# Redesigning a minibinder for a DUF4442 domain-containing protein

The target, a DUF4442 domain-containing protein from Cytophagales: MTNRFDQLRQHLATLPVEARTPALTTTMQRIIPMLGTLGVVFEVYEAHHCQLYLPNVAAVQNGWGGIQAGGIYTTAESAMALVIGANLADNQVVVAKTVTIDYRRRAQGGIRATATLTSEGATHIGQTERGELTLTSPITDETGTEVAHCQAVWVWMPVR

The starting minibinder, 64 residues long: MITRKELLEWMKEMYKAIDKSDDDDDNELVLTAVAVVVELYLGGDYDTDKIKTKKGLEEFLKEN

In silico complex, binder last:
């Protein structure tokens, strides 16, 4: 099984430590243009864990200065898709089937979405051509408060 | 502090990795990351479009 994101992460790990996050973030923003449009930062991207940060800047604000709900959704959806994608072969894709997001509180500052796989989940993804799983992403603001919670059913399959 | 020398050494290692690989998707992603590093840290008048191929990266490293 070949996974280009795993190889990219390994290559970037040989940069000086202070360059690793900026190089990863900018590279992934180029590959996934919506994340570049929003300015999503890749704080952690590993085989079992993805942590994305969306800064509260004018381009992503709602009419009251908070982060727009669609930006929150996109960040959480991407964290889940990317952690699944970290375990897929390059000839596979992952798509969301059903997504539910609960917006619980107004965010203070930027938001952070986290998605985590169990070792069993990561192994299952890596051993199957096609499959399905439910994953969640809690979303916290700069105070550490959970401001939203996203849950989605994900399906992976060969591209061909 | 990130030095130009450290970054060029890293880029040489990336060239070796893509030279050993015939996986075009992996190599394209590595080349994208190299172009990003040039834009972020080396600055100047570098034409990062030339780094889109293995040969272009090789020529960049010979010139720098």
């Amino acid at each position: 099984m070949t996974n280009r994101f795993d190889q990219l992460r390994q290559h970037l790990a040989t940069l000086p430590v202070e360059a690793r996050t900026p190089a990863l973030t900018t590279t992934m923003q180029r590959i996934i243009p919506m994340l570049g449009t929003l300015g999503v930062v890749f704080e952690v991207y590993e085989a079992h864990h993805c942590q994305l940060y969306l800064p509260n800047v004018a381009a992503v604000q709602n009419g009251w200065g908070g982060i727009q709900a669609g930006g929150i959704y996109t960040t959480a959806e991407s964290a889940m898709a990317l952690v699944i994608g970290a375990n897929l072969a390059d000839n596979q894709v992952v798509v969301a089937k059903t997504v539910t997001i609960d917006y619980r509180r107004r965010a203070q500052g930027g938001i952070r979405a986290t998605a985590t796989l169990t070792s069993e989940g990561a192994t299952h993804i890596g051993q199957t051509e096609r499959g399905e799983l439910t994953l969640t992403s809690p979303i916290t603001d700069e105070t550490g408060t959970e401001v939203a919670h996203c849950q989605a059913v994900w399906v992976w399959m060969p591209v061909r | 502090m990130i030095t130009r020398k450290e970054l060029l050494e890293w880029m040489k290692e990336m060239y070796k990795a893509i030279d050993k690989s015939d996986d075009d998707d992996d190599n394209e992603l590595v080349l994208t990351a190299v172009a990003v590093v040039v834009e972020l840290y080396l600055g100047g008048d570098y034409d990062t479009d030339k780094i889109k191929t293995k040969k272009g990266l090789e020529e960049f490293l010979k010139e720098n």

The site is mostly helical. On the target, Phe5, Leu8, Leu12, Leu15 and Ile31 offer hydrophobic surface, while Arg4, Glu18, Arg30 and Asp90 supply charges. The binder's first helix sets Trp10 near target His11 and Thr14, and its second helix reaches both target arginines.

Every structure and binding effect here comes from computation, with nothing measured. Each candidate modifies the best design so far and is compared with it, and its changes carry forward only if predicted binding improves.

## T32H and E39N

Do T32H and E39N favour or disfavour binding? They strongly disfavour it in the prediction. In the starting binder, Thr32 rests against target Arg30 and Glu39 forms a salt bridge with it. This candidate cannot be placed reliably on the target, so its new contacts are unknown. Losing the charge pair is a plausible cause, though the bulkier histidine may contribute.

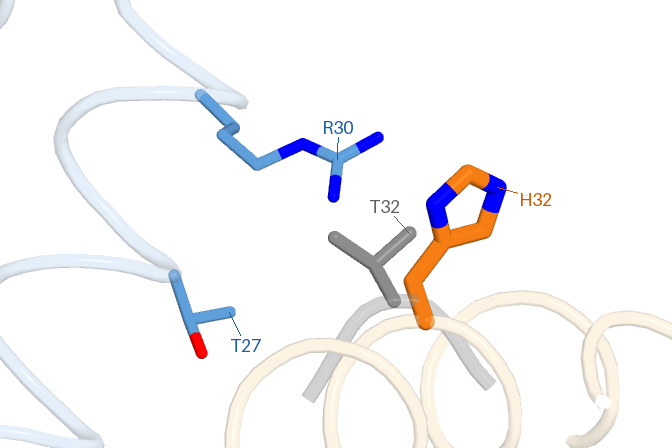
T32H beside target Thr27 and Arg30, with the old side chain in gray, the new one in orange and target residues in blue. These views use one predicted model apiece and draw its polar contacts as dashes; the description keeps to bonds found in a majority of the models.

## M14E and V36E

Are M14E and V36E a good idea or a bad idea? A bad idea, as predicted binding drops. Binder Glu14 keeps methionine's contact with target His11 and adds a hydrogen bond. Binder Glu36, like the valine, lies against target Thr26, Thr27 and Arg30, and now forms a salt bridge with the arginine. These bonds may not repay the cost of stripping water from two carboxylates.

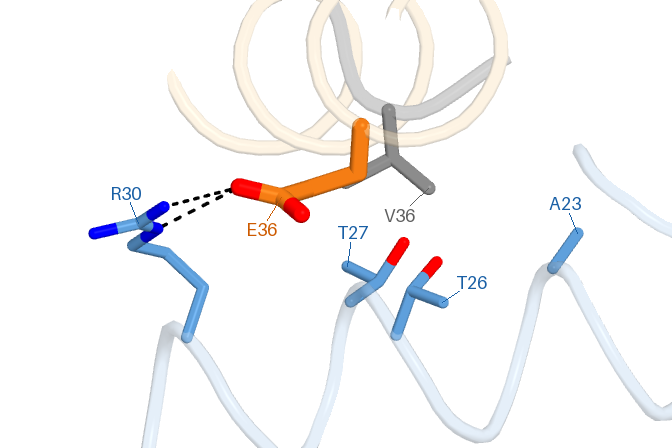
V36E among target Ala23, Thr26, Thr27 and Arg30.

## I2T and D25P

Consider I2T with D25P: does the pair raise, lower or preserve binding? It preserves predicted binding, so the starting design stays. Threonine at binder position 2 gives up isoleucine's contact with target Ala19 but hydrogen-bonds to target Glu18, perhaps an even trade. Binder position 25 only grazes the target, whether aspartate or proline.

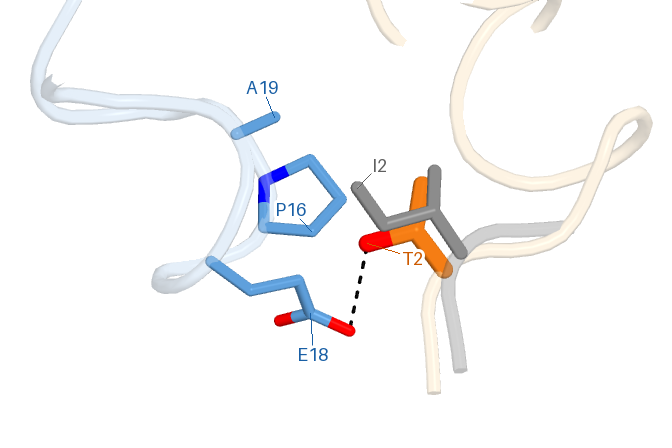
I2T next to target Pro16, Glu18 and Ala19.

## D26L and L29P

What verdict do D26L and L29P earn? A neutral one: computed binding is flat, and the pair is set aside. Leucine at binder position 26 removes a negative charge near target Asp90 while still touching target Arg4 and Gln7. Proline at binder position 29 loses leucine's contacts with target Phe5 and Ile31. A gain and a loss may be cancelling.

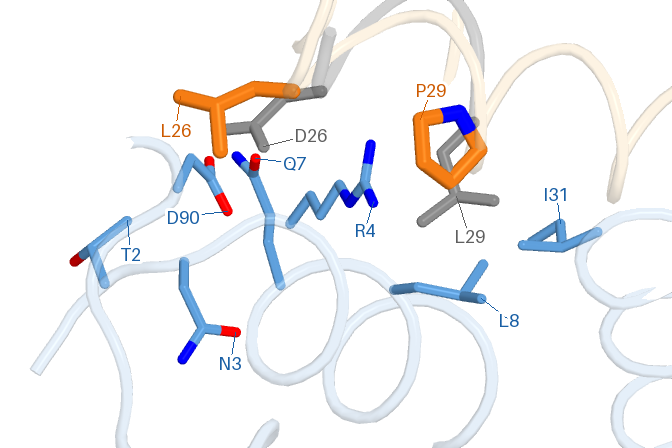
L29P and D26L with target Arg4, Gln7, Leu8, Ile31 and Asp90.

## W10S and D23N

Is the candidate with W10S and D23N a stronger binder? No, it is predicted to be much weaker. Binder Trp10 covers target Leu12, Thr14 and Leu15, and hydrogen-bonds to Thr14 and the His11 backbone. Serine manages only the Leu15 contact and a bond to the Thr14 backbone. Binder Asn23 removes a like charge near target Asp90, but any relief seems outweighed by the missing ring.

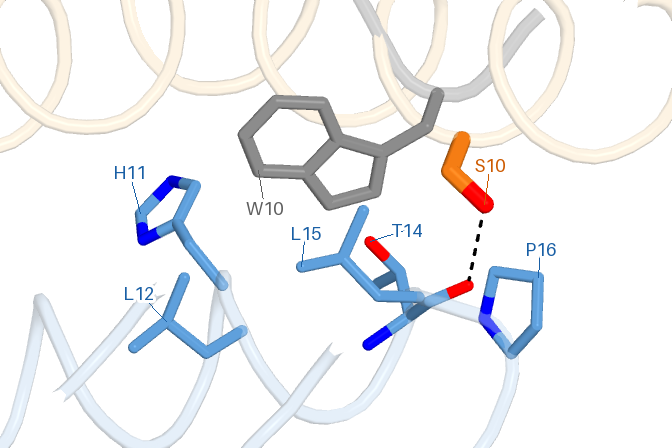
W10S facing target His11, Leu12, Thr14 and Leu15.

## L7Y and E39Q

Is binding favoured or disfavoured by L7Y and E39Q? Modelled binding is heavily disfavoured. Binder Tyr7 settles against target Leu15 and Ala19, where leucine hardly reached, while binder Glu6 leaves target Pro16. Binder Gln39 turns the salt bridge with target Arg30 into a hydrogen bond. The lost charge is again a suspect, although the tyrosine could share the blame.

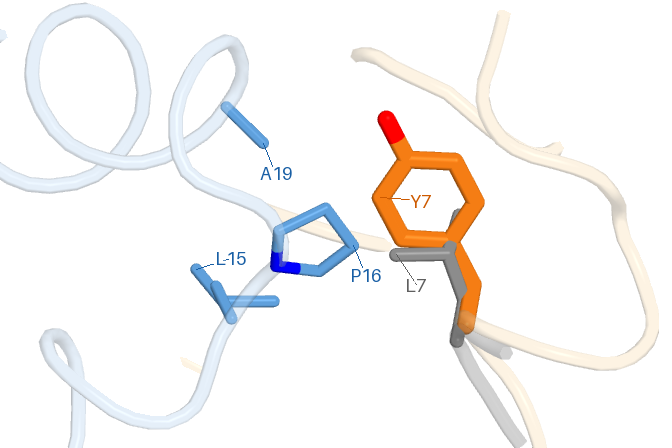
L7Y near target Leu15, Pro16 and Ala19.

## L29A and A33G

L29A plus A33G: good idea or bad? Bad, with a steep fall in expected binding. Binder Leu29 had nestled among target Arg4, Phe5, Leu8 and Ile31, and binder Ala33 had brushed target Leu8, Leu12 and Thr27. No dependable bound arrangement emerges for this candidate. Alanine removes hydrophobic bulk and glycine tends to loosen helices, so either could be responsible.

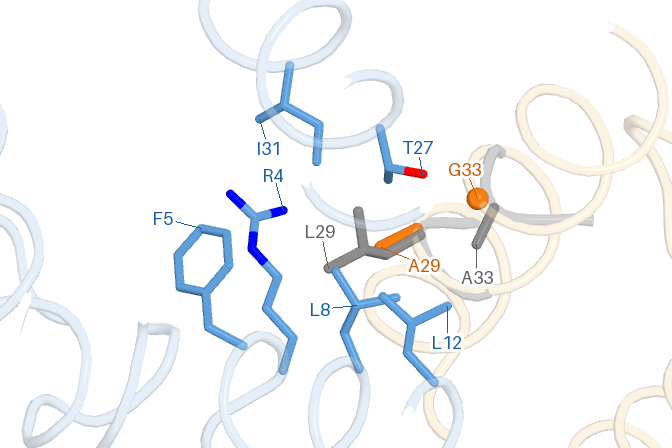
L29A and A33G overlaid on the earlier design's pose, with target Phe5, Leu8, Leu12, Thr27 and Ile31.

## E6K and W10Y

Do E6K and W10Y raise, lower or preserve binding? They lower predicted binding sharply. Binder Lys6 loses glutamate's steady contact with target Pro16. Binder Tyr10 touches only target Leu15 and makes neither of tryptophan's hydrogen bonds. An aromatic ring alone may be too little here, since the indole brings both a broader face and a differently placed donor.

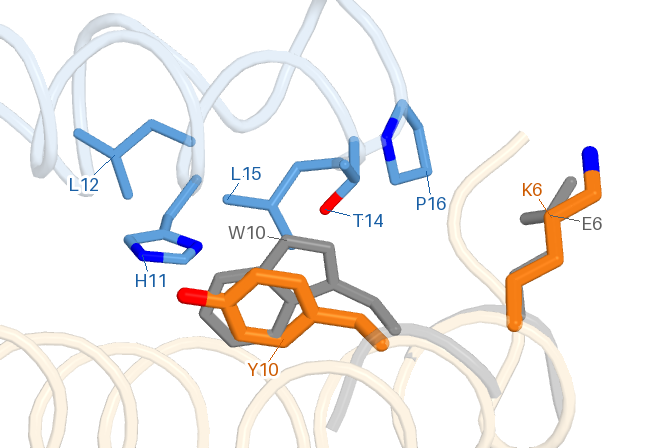
W10Y and E6K alongside target His11, Leu12, Thr14, Leu15 and Pro16.

## W10S and V37I

How should we judge W10S with V37I? Unfavourably, because computed binding goes down. Binder Ser10 hydrogen-bonds to target Thr14 but lacks tryptophan's hold on target His11 and Leu12. Binder Ile37 meets target Leu15 just as valine did, so its extra carbon finds no new partner to make up for the smaller residue at position 10.

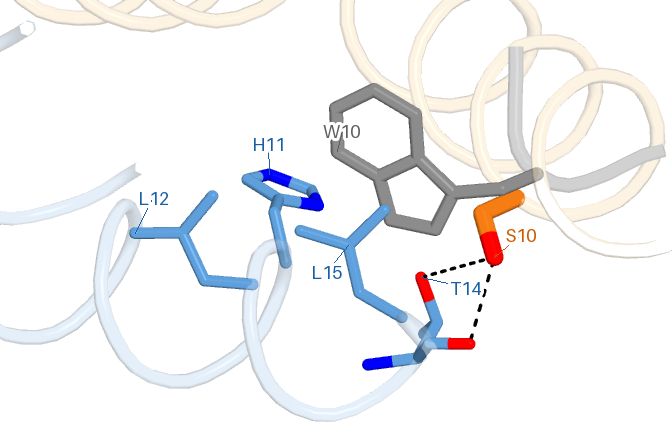
W10S with target His11, Leu12, Thr14 and Leu15.

## V36T and E39Q

Do V36T and E39Q make a stronger binder? No, a far weaker one is predicted. Binder Thr36 and Gln39 both hydrogen-bond to target Arg30, but the salt bridge is gone, along with valine's packing against target Thr27 and Arg30. Neutral hydrogen bonds appear to be a poor substitute for a charge partner and nonpolar cover around this arginine.

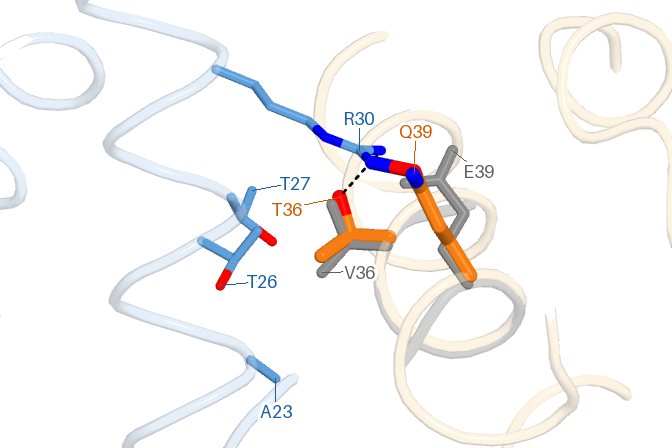
V36T and E39Q around target Thr26, Thr27 and Arg30.

## I2Y and W10V

Do I2Y and W10V work for or against binding? Strongly against, according to the prediction. Binder Ile2 had touched target Pro16, Glu18 and Ala19, next to the patch under binder Trp10. The candidate's placement is too uncertain to read contacts from. Valine lacks tryptophan's reach and side-chain donor, which may matter, but its effect cannot be separated from the tyrosine's.

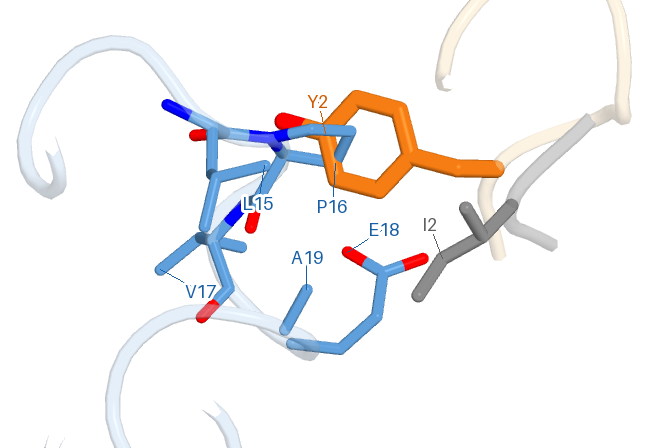
I2Y overlaid on the earlier design's pose, near target Pro16, Glu18 and Ala19.

## D26K and L29M

Is pairing D26K with L29M a good idea or a bad one? A good one: predicted affinity rises, and this becomes the best design so far. Binder Asp26 sat near the like-charged target Asp90. Lysine turns that into a salt bridge and also hydrogen-bonds to the backbone of target Thr2. Binder Met29 keeps leucine's contacts with target Arg4, Phe5, Leu8 and Ile31. The charge reversal is the more visible explanation, but neither change is tested alone.

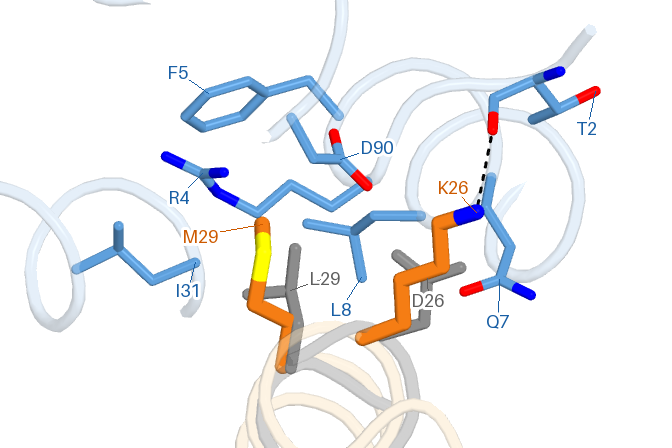
D26K and L29M with target Thr2, Arg4, Phe5, Leu8, Ile31 and Asp90.

## T32E and A33F

Take T32E and A33F: is binding raised, lowered or preserved? Modelled binding is greatly lowered. Binder Phe33 reaches much further than alanine, touching target Leu8, His11, Leu12, Leu15, Ala23 and Thr27. Yet binder Glu32 largely loses threonine's contact with target Arg30, and binder Ile2 and Glu6 shed contacts too. The big ring may wedge the surfaces apart, or the glutamate may be poorly placed.

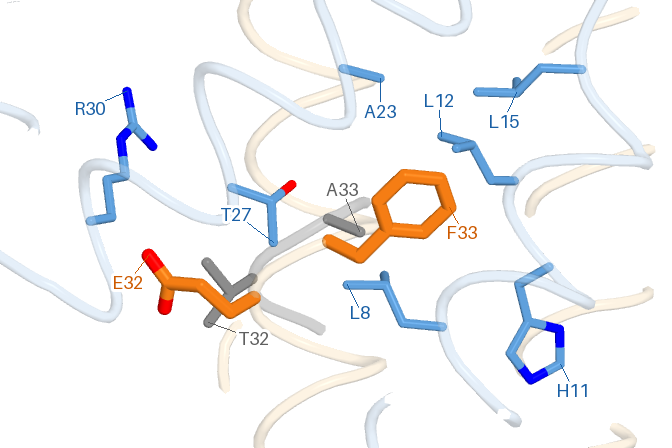
A33F and T32E amid target Leu8, His11, Leu12, Leu15, Thr27 and Arg30.

## K26L and T32I

What is the verdict on K26L and T32I? Favourable: predicted binding goes up, and both join Met29 in the best design so far. Binder Leu26 surrenders lysine's bonds to target Thr2 and Asp90 but stays against target Arg4 and Gln7. Nearby, binder Asp23 gains a salt bridge to target Arg4, and binder Asp25 now leans on that arginine. Binder Ile32 touches target Arg30 as threonine did. Nonpolar side chains may suit the arginines' carbon stems, and the new charge pair may help too.

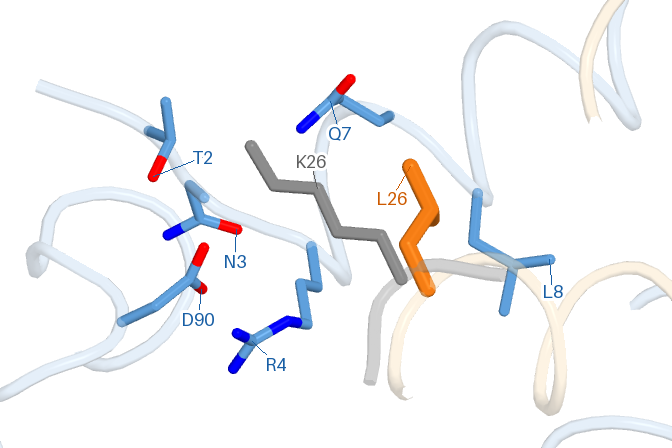
K26L beside target Thr2, Arg4, Gln7 and Asp90.

## E6Q and D25G

Does the candidate with E6Q and D25G bind more strongly? No, it is expected to bind about as well, and neither change is kept. Binder Gln6 rests on target Pro16 as glutamate did. Binder Gly25 loses aspartate's packing and salt bridge with target Arg4, which suggests that this charge pair is dispensable, perhaps because binder Asp23 serves the same arginine.

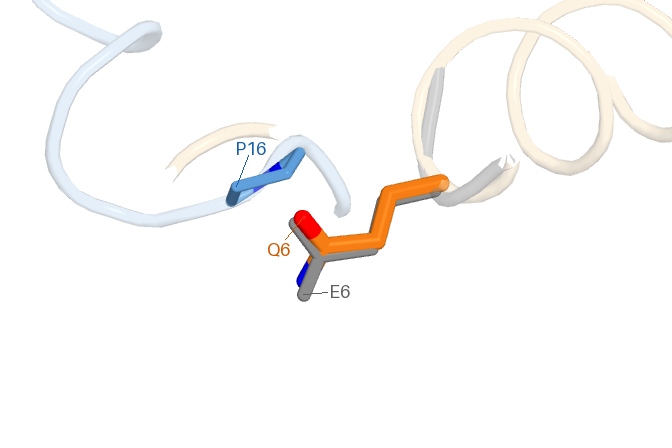
E6Q next to target Pro16.

## M29I and V36N

Do M29I and V36N favour binding or disfavour it? They disfavour computed binding. Binder Ile29 misses target Phe5, which methionine reached. Binder Asn36 hydrogen-bonds to target Thr26 and Thr27 but gives up valine's contact with target Arg30. Every polar replacement at binder position 36 has accompanied a predicted loss, hinting at a nonpolar preference, though each came with a second change.

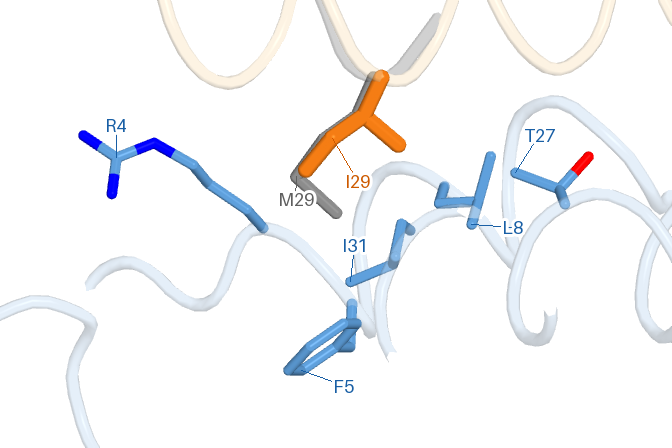
M29I among target Arg4, Phe5, Leu8 and Ile31.

## W10S and D23Y

Are W10S and D23Y a good or bad move? A bad move, since predicted binding falls. Binder Tyr23 trades aspartate's salt bridge with target Arg4 for wider packing and hydrogen bonds to target Asp90 and the Arg4 backbone. Binder Ser10 again loses target His11 and Leu12, and the tyrosine's new contacts apparently cannot compensate.

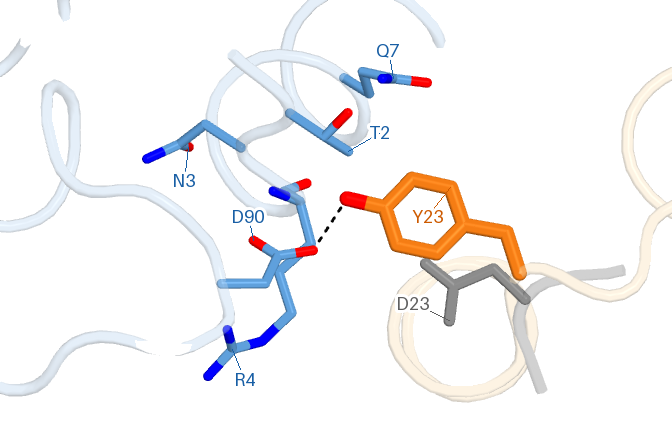
D23Y near target Thr2, Arg4 and Asp90.

## What this target wants from a binder

The best design overall carries D26L, L29M and T32I, and is predicted to bind far better than the start, with a confidently modelled interface.

Its sequence: MITRKELLEWMKEMYKAIDKSDDDDLNEMVLIAVAVVVELYLGGDYDTDKIKTKKGLEEFLKEN

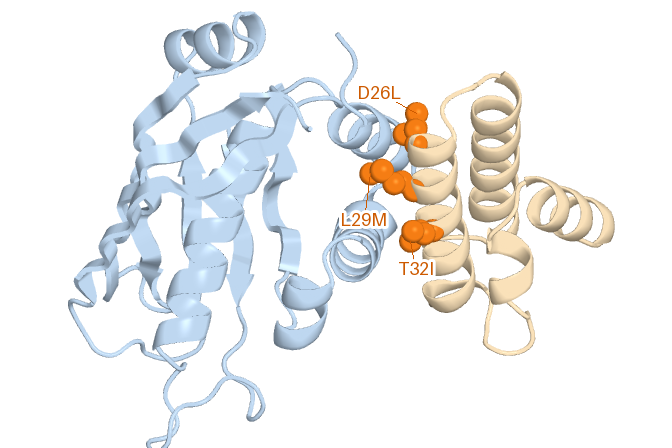
The whole final complex, with the target in pale blue, the binder in pale orange and side chains that differ from the start as orange spheres.

Because changes came in pairs, the preferences of single positions are inferences. The predictions favour tryptophan at binder position 10, where it both covers and hydrogen-bonds to the target stretch from His11 to Leu15. Around target Arg30, they favour a negative charge at binder position 39, supported by nonpolar Ile32 and Val36. Near target Phe5, Leu8 and Ile31, they favour a long hydrophobic side chain such as binder Met29. At binder position 26, close to target Asp90, lysine and then leucine feature in the improved designs, with leucine in the best.

Binder positions 2, 6 and 25 appear to tolerate some substitutions. The predictions argue against shrinking binder Trp10, neutralising Glu39, making position 36 polar, or putting glycine or a bulky ring at position 33. Extra hydrogen bonds and contacts do not reliably improve predicted binding when the existing packing or the salt bridge to target Arg30 is lost along the way.